Q: The target is a reverse transcriptase RNase H-like domain-containing protein from Austropuccinia psidii MF-1: MTDFKLPFKLYIDASGDGLGAALHQVQTLNDKPVEGPICFISRQIKPAESRHGASQMECLCLFWASGRLNYFLEGCVFKVITDCTTVKSLSNMKRPNRHILKWKIAIQEYRGNMTIVHKDGNIH

The starting binder is a nanobody: QVQLQESGGGLVQAGGSLRLSCAASGRIFNIIYAGWYRQAPGKERELVATILADGSTNYADSVRGRFTIARDNAKNTVYLQMNSLNPEDTAVYYCNADIRERGELFGYEYWGQGTQVTVSS

This is the structural model for those sequences.
């Protein structure tokens, strides 16, 4: 039985022509955090999506991954690991376009449980 | 800007108790997740205890039954009550919290600067 009170980590990456996400769960083993994989998902971007900048593509990735992995994430605390400052931009955007607004609305169900962490290239 | 400040560390004899506090300041909407970590010289930082917004807690096996994590949401403060201390508990203790600021959609991770706990035999 998965303990949904334990923290999840959702790694997202929107690069090249695709979206990717890896879901991990952290458990305590011998008094140390031990992180283990749960699943990996990926898809190619659609032609209509290729017009987004890197910031918007990372937000799209979060929207897509959280929807696909809702079974694990619903009602659970988790950290989103991203190498982009993008999600802060999404929070602060005052006049989002229709696509970005849709993504913001869809991920608001997680707002009480989601934390954004900027991935350091040298330290995780 | 949100900041975390630890206090309550110090020198105590084995068998004694200390209570650590971690006060969060700034435009805080809520603390999503908080925890205490510790690091002894020459060792890796290790998890001590965590607490969620709903009050759920988790503890490292080495401290279970001796340490209690608690939160006071009105004061935006997280506590670690440490009882039955032994010399192996000697370390710098760090507060870590995921905090959602007022007006923000999501939380962000914050760390304190640490407080020294020294347990003498």
């Amino acid at each position: 039985m998965t303990d949904f009170k334990l923290p999840f980590k959702l790694y997202i990456d929107a690069s090249g022509d695709g979206l990717g996400a890896a879901l991990h769960q952290v458990q305590t083993l011998n008094d140390k955090p031990v992180e283990g994989p749960i699943c990996f998902i990926s898809r190619q971007i659609k032609p209509a999506e290729s017009r987004h900048g890197a910031s918007q593509m990372e937000c799209l990735c979060l929207f897509w991954a959280s929807g696909r992995l809702n079974y694990f994430l619903e009602g659970c605390v988790f950290k989103v690991i991203t190498d982009c400052t993008t999600v802060k931009s999404l929070s602060n955007m005052k006049r989002p376009n229709r696509h970005i607004l849709k993504w913001k609305i869809a991920i608001q169900e997680y707002r009480g449980n989601m934390t954004i962490v900027h991935k350091d290239g040298n330290i995780h | 800007q949100v900041q975390l400040q630890e206090s309550g560390g110090g020198l105590v004899q084995a068998g004694g108790s200390l209570r650590l506090s971690c006060a969060a300041s700034g435009r805080i909407f809520n603390i999503i997740y908080a925890g205490w970590y510790r690091q002894a010289p020459g060792k890796e930082r290790e998890l001590v205890a965590t607490i969620l917004a709903d009050g759920s807690t988790n503890y490292a096996d080495s401290v279970r039954g001796r340490f209690t994590i608690a939160r006071d949401n009105a004061k935006n403060t997280v506590y670690l009550q440490m009882n039955s201390l032994n010399p192996e508990d000697t370390a710098v203790y760090y507060c870590n919290a995921d905090i959602r600021e007022r007006g923000e959609l999501f939380g962000y991770e914050y760390w304190g600067q640490g407080t020294q706990v020294t347990v003498s035999s």

How does it sit on the target?

A: Its CDR3 loop lies along a target strand, where binder Gly107 forms backbone hydrogen bonds with target Met114 and Ile116. CDR1 and CDR2 touch target Val77, and the framework meets target Asp31. Numbering is sequential along each chain, with no antibody scheme. All structures and binding changes here are computed predictions, not measurements.

Q: Each step tries a swap in the binder against the reference, the best design so far. Asn96 in CDR3 has no steady target contact. Could p.Asn96Arg weaken the interaction?

A: Yes, it likely weakens it. The binder's placement becomes uncertain, so contacts cannot explain the loss.

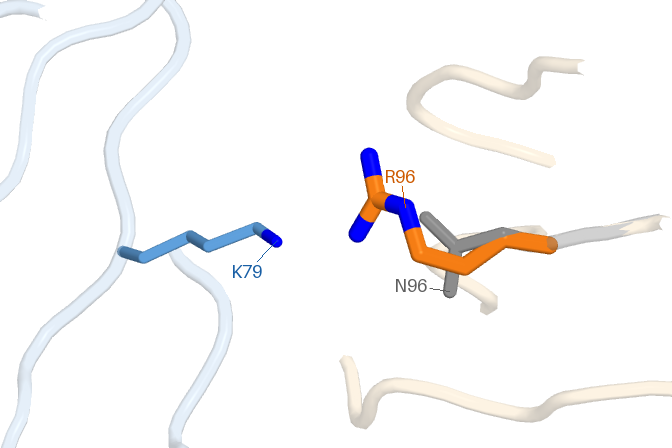
Close-up of p.Asn96Arg with target Lys79, showing the old side chain in gray, the new in orange and target residues in blue. The close-ups each come from a single predicted structure, whose polar contacts are dashed; the text counts only contacts that most of the models share.

Q: Phe106 in CDR3 rests against target Val87, Ile107, Arg111, Met114 and Ile116. What consequence does p.Phe106Asn have?

A: Predicted binding becomes weaker, and no reliable arrangement emerges. A small polar amide is probably a poor substitute for a ring on this largely hydrophobic patch.

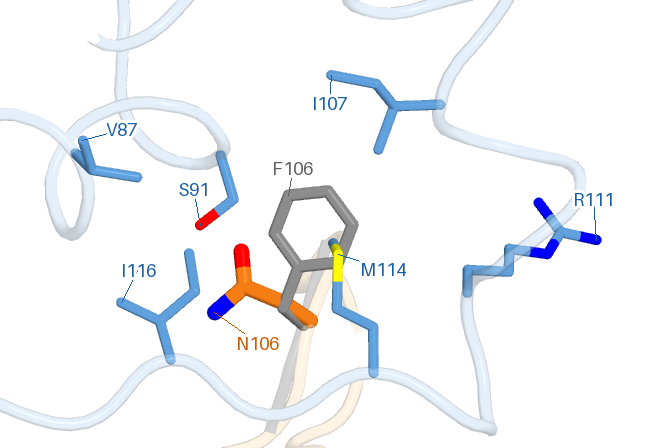
The swap p.Phe106Asn with target Val87, Ile107, Met114 and Ile116.

Q: Ile32 in CDR1 touches target Val77, Gly112 and Asn113. What would you expect from p.Ile32Arg?

A: Expect weaker binding, likely. The complex is too uncertain to read, but a long, charged side chain may suit target Val77 poorly.

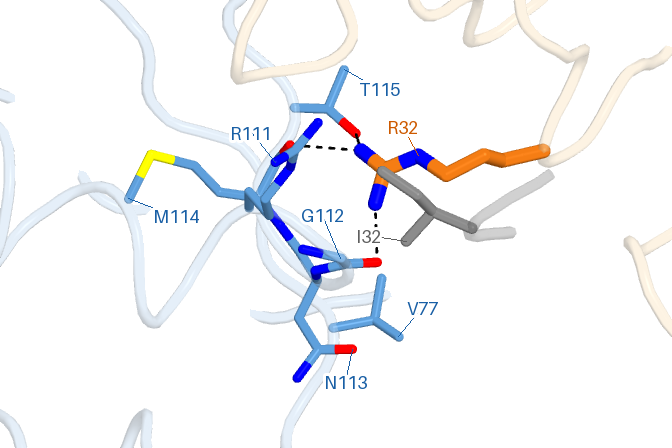
The swap p.Ile32Arg with target Val77, Gly112 and Asn113.

Q: Could p.Ile32Ser, at the same spot, weaken the interaction?

A: Yes, it likely does. Again the binder has no dependable placement. Serine may be too small and polar to replace isoleucine's packing.

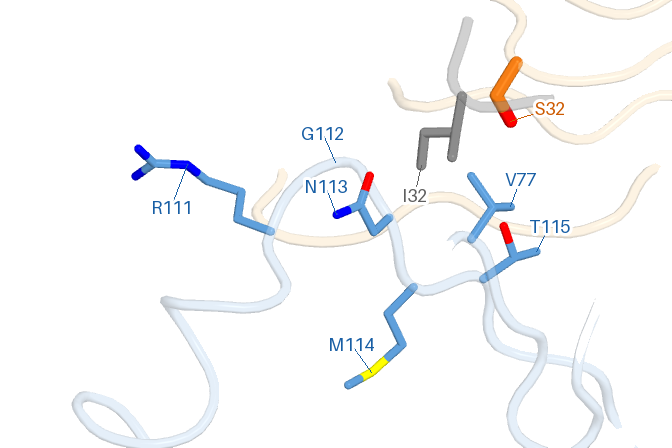
The swap p.Ile32Ser with target Val77, Gly112 and Asn113.

Q: Tyr33 in CDR1 only grazes target Pro7. What does p.Tyr33Arg do to binding?

A: Predicted binding becomes stronger, and this design becomes the reference. Arg33 sits near target Lys79, a like charge, which does not explain the gain. Elsewhere, binder Glu104 gains a hydrogen bond to target Ser91 and binder Phe106 loses contact with target Arg111, so the benefit may be indirect.

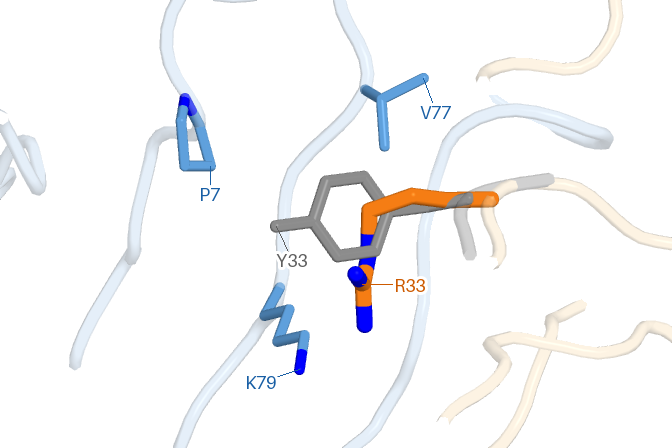
The swap p.Tyr33Arg with target Pro7, Val77 and Lys79.

Q: Asp98 in CDR3 forms a salt bridge with target Lys79 and touches target Thr115. What would you expect from p.Asp98Ser?

A: Expect roughly unchanged binding, so the reference keeps aspartate. Serine loses the bridge but still touches target Thr115 and hydrogen bonds to it, while binder Arg33 gains contact with target Val77. These gains may offset the loss.

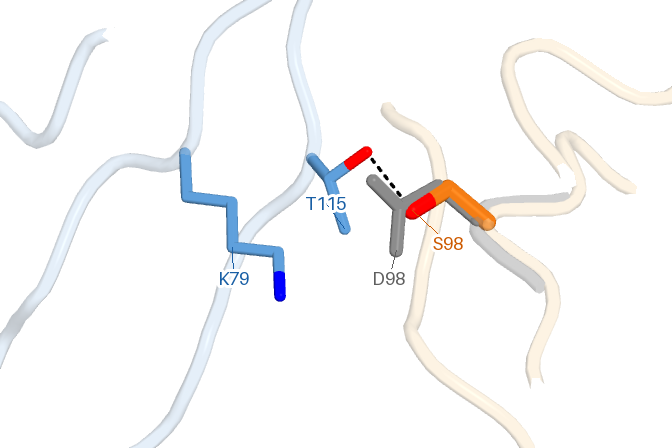
The swap p.Asp98Ser with target Lys79 and Thr115.

Q: Could replacing that bridging aspartate through p.Asp98His weaken the interaction?

A: Yes, it likely weakens it greatly. No trustworthy complex emerges. Histidine lacks the negative charge, and its ring may be awkward to fit beside target Lys79 and Thr115.

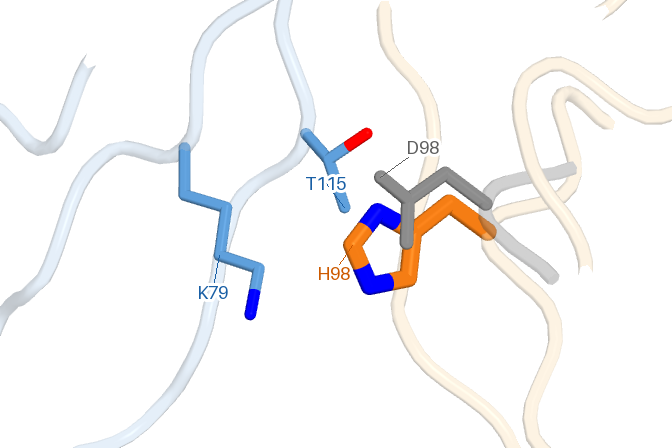
The swap p.Asp98His with target Lys79 and Thr115.

Q: Binder Ile32 now touches target Val77 and Gly112. What consequence does p.Ile32Met have?

A: Essentially none is predicted, and isoleucine stays. Methionine lies against target Gly112 and Asn113. Binder Glu101 gains a salt bridge with target Lys88, and binder Glu109 meets target Val117. Given the arginine and serine results, a sizeable nonpolar side chain seems to be what matters here.

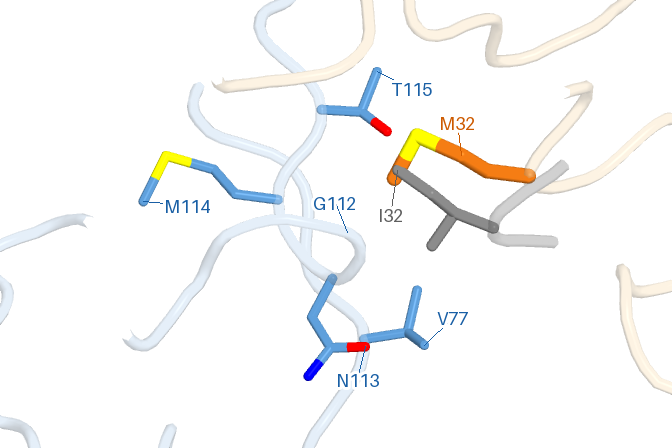
The swap p.Ile32Met with target Val77, Gly112 and Asn113.

Q: Binder Asn96 still has no steady partner on the target. What would you expect from p.Asn96Trp?

A: Expect weaker binding, likely. The binder's position is unresolved, leaving no contacts to interpret. Arginine and tryptophan are both large, so bulk may disturb the base of CDR3.

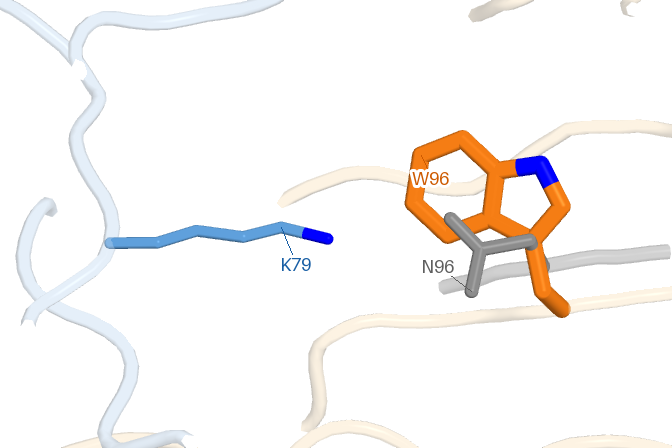
The swap p.Asn96Trp with target Lys79.

Q: Binder Phe106 now rests on target Ile107, Met114 and Ile116. Could p.Phe106Arg weaken the interaction?

A: Yes, the predicted loss is large, and the binder finds no convincing placement. Burying a charge among those hydrophobic side chains is probably costly.

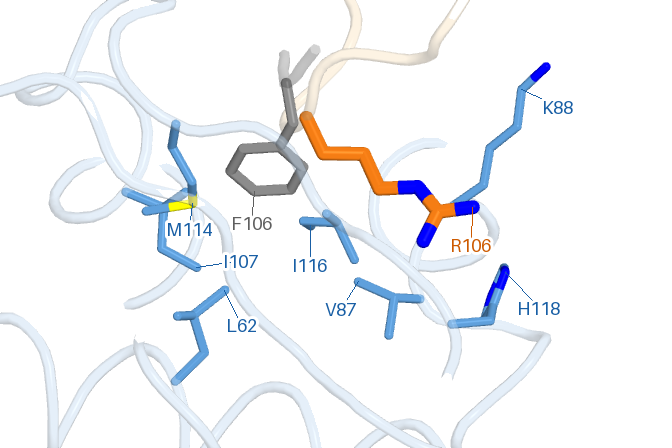
The swap p.Phe106Arg with target Ile107, Met114 and Ile116.

Q: What consequence does p.Asp98Glu have, given that the binder's aspartate pairs with target Lys79 and touches target Thr115?

A: Predicted binding becomes weaker, with the geometry left in doubt. Glutamate keeps the charge but is one carbon longer, which suggests that charge cannot make up for excess length here.

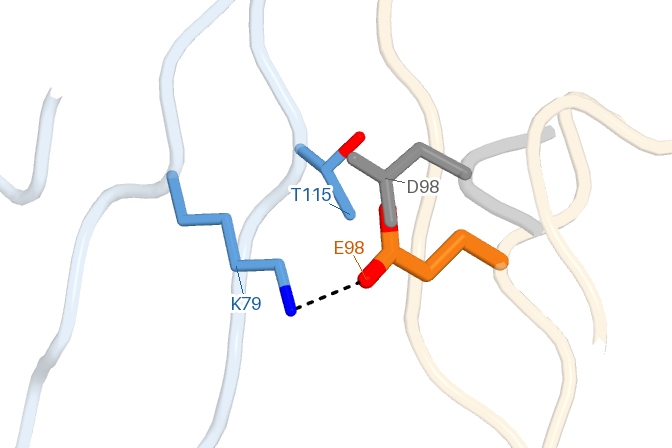
The swap p.Asp98Glu with target Lys79 and Thr115.

Q: Ala53 in CDR2 makes no lasting contact with the target. What would you expect from p.Ala53Asn?

A: Expect stronger binding, probably, and Asn53 joins Arg33 in the reference. It hydrogen bonds to target Asn113 and the backbone of target Gly112, so its amide seems to reach polar groups that alanine cannot use. Binder Leu52 also meets target Pro7, and binder Arg100 hydrogen bonds to the backbone of target Arg111.

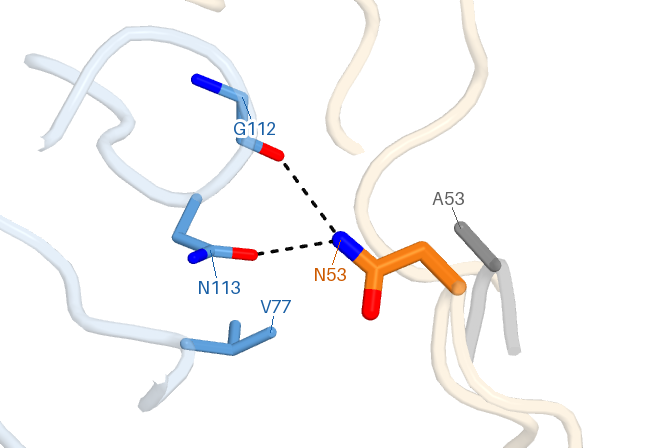
The swap p.Ala53Asn with target Val77, Gly112 and Asn113.

Q: In this reference, binder Phe106 nestles among target Leu62, Val87, Leu90, Ile107, Met114 and Ile116. Could p.Phe106Ile weaken the interaction?

A: Yes, it likely weakens it sharply. Isoleucine keeps only target Met114 and Ile116. Binder Arg100 loses its hydrogen bond and binder Leu105 parts from target Leu90, though binder Tyr108 and Glu109 gain contacts. Hydrophobicity alone seems insufficient without the ring's reach and shape.

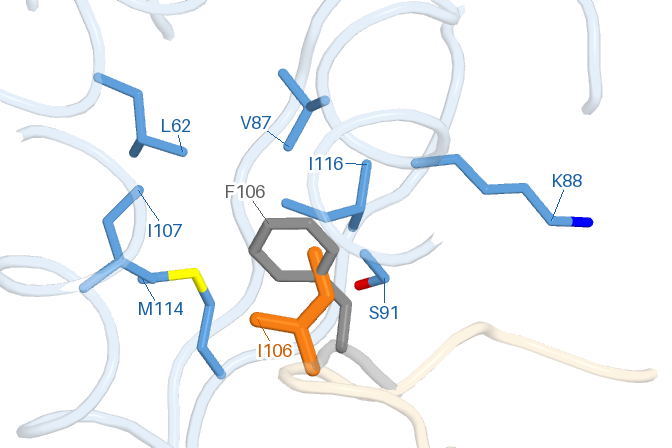
The swap p.Phe106Ile with target Leu62, Val87, Ile107, Met114 and Ile116.

Q: Binder Asp98 still engages target Lys79 and Thr115. What does p.Asp98Trp do to binding?

A: Modelled binding becomes weaker. Tryptophan spreads over target Pro7, Val77, Lys79 and Thr115, but the salt bridge is gone. Among other shifts, binder Leu52 leaves target Pro7 and binder Phe106 leaves target Leu62. The added bulk may unsettle the surrounding fit.

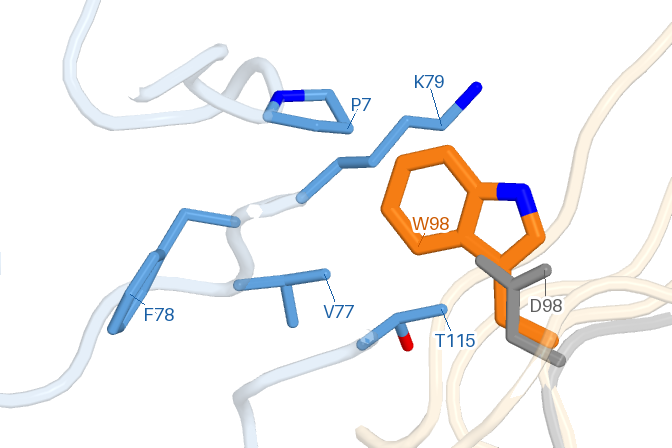
The swap p.Asp98Trp with target Pro7, Val77, Lys79 and Thr115.

Q: What would you expect if p.Asp98Asn replaced that same aspartate?

A: Expect weaker binding, likely. Asparagine still touches target Thr115, but makes neither aspartate's salt bridge nor serine's hydrogen bond. A compact residue here apparently also needs a polar interaction.

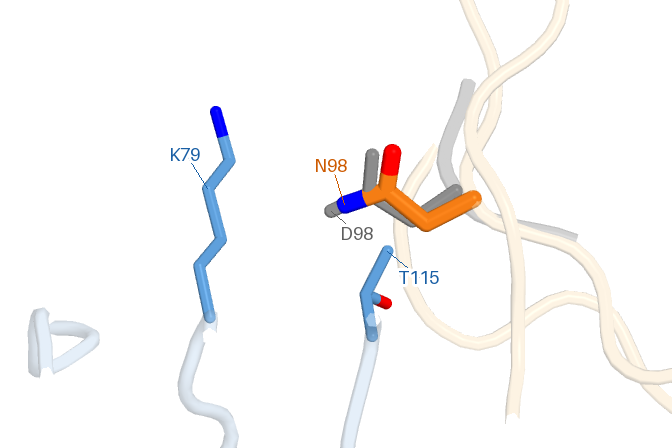
The swap p.Asp98Asn with target Lys79 and Thr115.

Q: Arg100 in CDR3 lies against target Arg111, a like charge, and hydrogen bonds to its backbone. Could p.Arg100Leu weaken the interaction?

A: Unlikely; it should strengthen it, and Leu100 enters the reference. Leucine gives up the hydrogen bond but stays against target Arg111, which gains a backbone hydrogen bond with binder Glu104. Keeping the packing while removing the repulsion is a plausible reason.

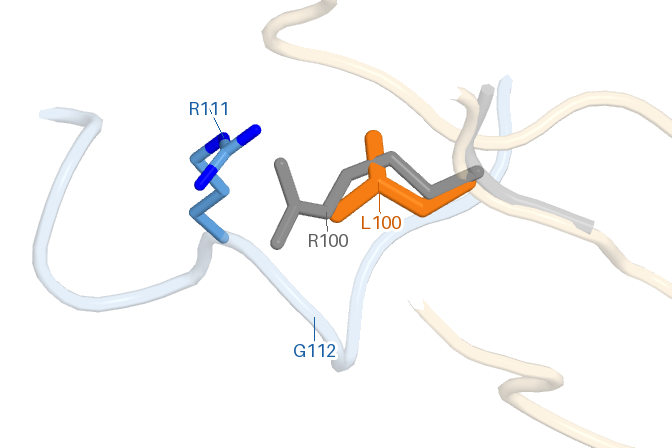
The swap p.Arg100Leu with target Arg111 and Gly112.

Q: Phe29 in CDR1 also leans on target Arg111. What consequence does p.Phe29Leu have?

A: Predicted binding is about the same, so phenylalanine stays. Leucine only brushes target Arg111, suggesting that the ring's contact contributes little.

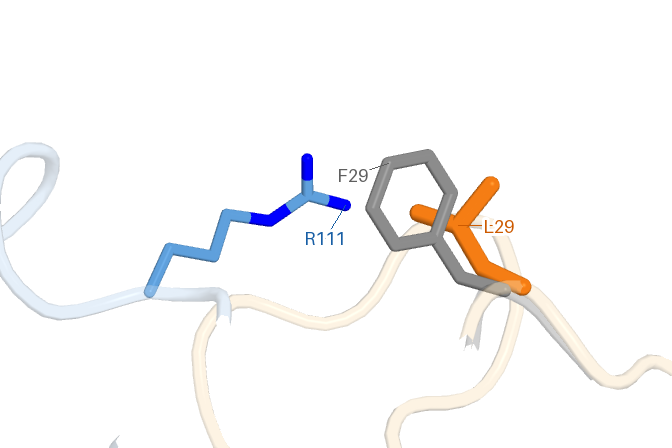
The swap p.Phe29Leu with target Arg111.

Q: Which design is best overall?

A: The one carrying p.Tyr33Arg, p.Ala53Asn and p.Arg100Leu: QVQLQESGGGLVQAGGSLRLSCAASGRIFNIIRAGWYRQAPGKERELVATILNDGSTNYADSVRGRFTIARDNAKNTVYLQMNSLNPEDTAVYYCNADILERGELFGYEYWGQGTQVTVSS

Its predicted binding is far stronger than the starting design's, though confidence in the modelled interface is moderate.

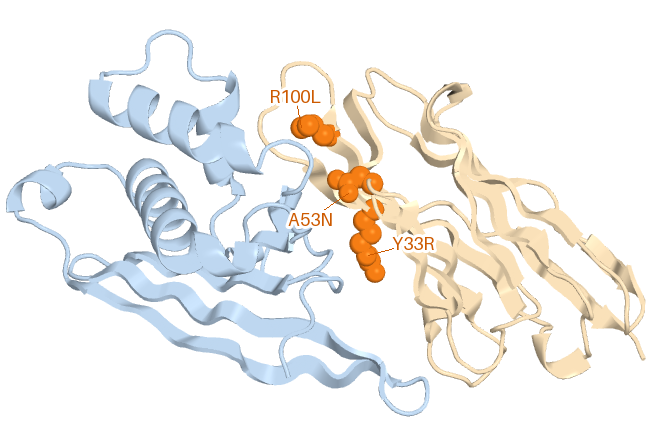
The whole final complex, with the target pale blue, the binder pale orange and side chains that differ from the start as orange spheres.

Q: What does this target want from a binder?

A: The predictions favor a CDR3 that pairs its backbone with target Met114 and Ile116 and sets phenylalanine at binder position 106 into the adjoining hydrophobic patch. Binder position 98 suits a short side chain with a polar partner: aspartate for target Lys79, or serine for target Thr115.

Around the target loop from Arg111 to Asn113, they favor leucine at binder position 100, a hydrogen-bonding asparagine at 53, and isoleucine or methionine at 32, while 29 accepts phenylalanine or leucine. Arginine is preferred to tyrosine at binder position 33, for unclear reasons.

In the binder, the predictions argue against bulk at 96, arginine or serine at 32, larger residues or asparagine at 98, and trading the ring at 106 for a polar, charged or smaller aliphatic side chain.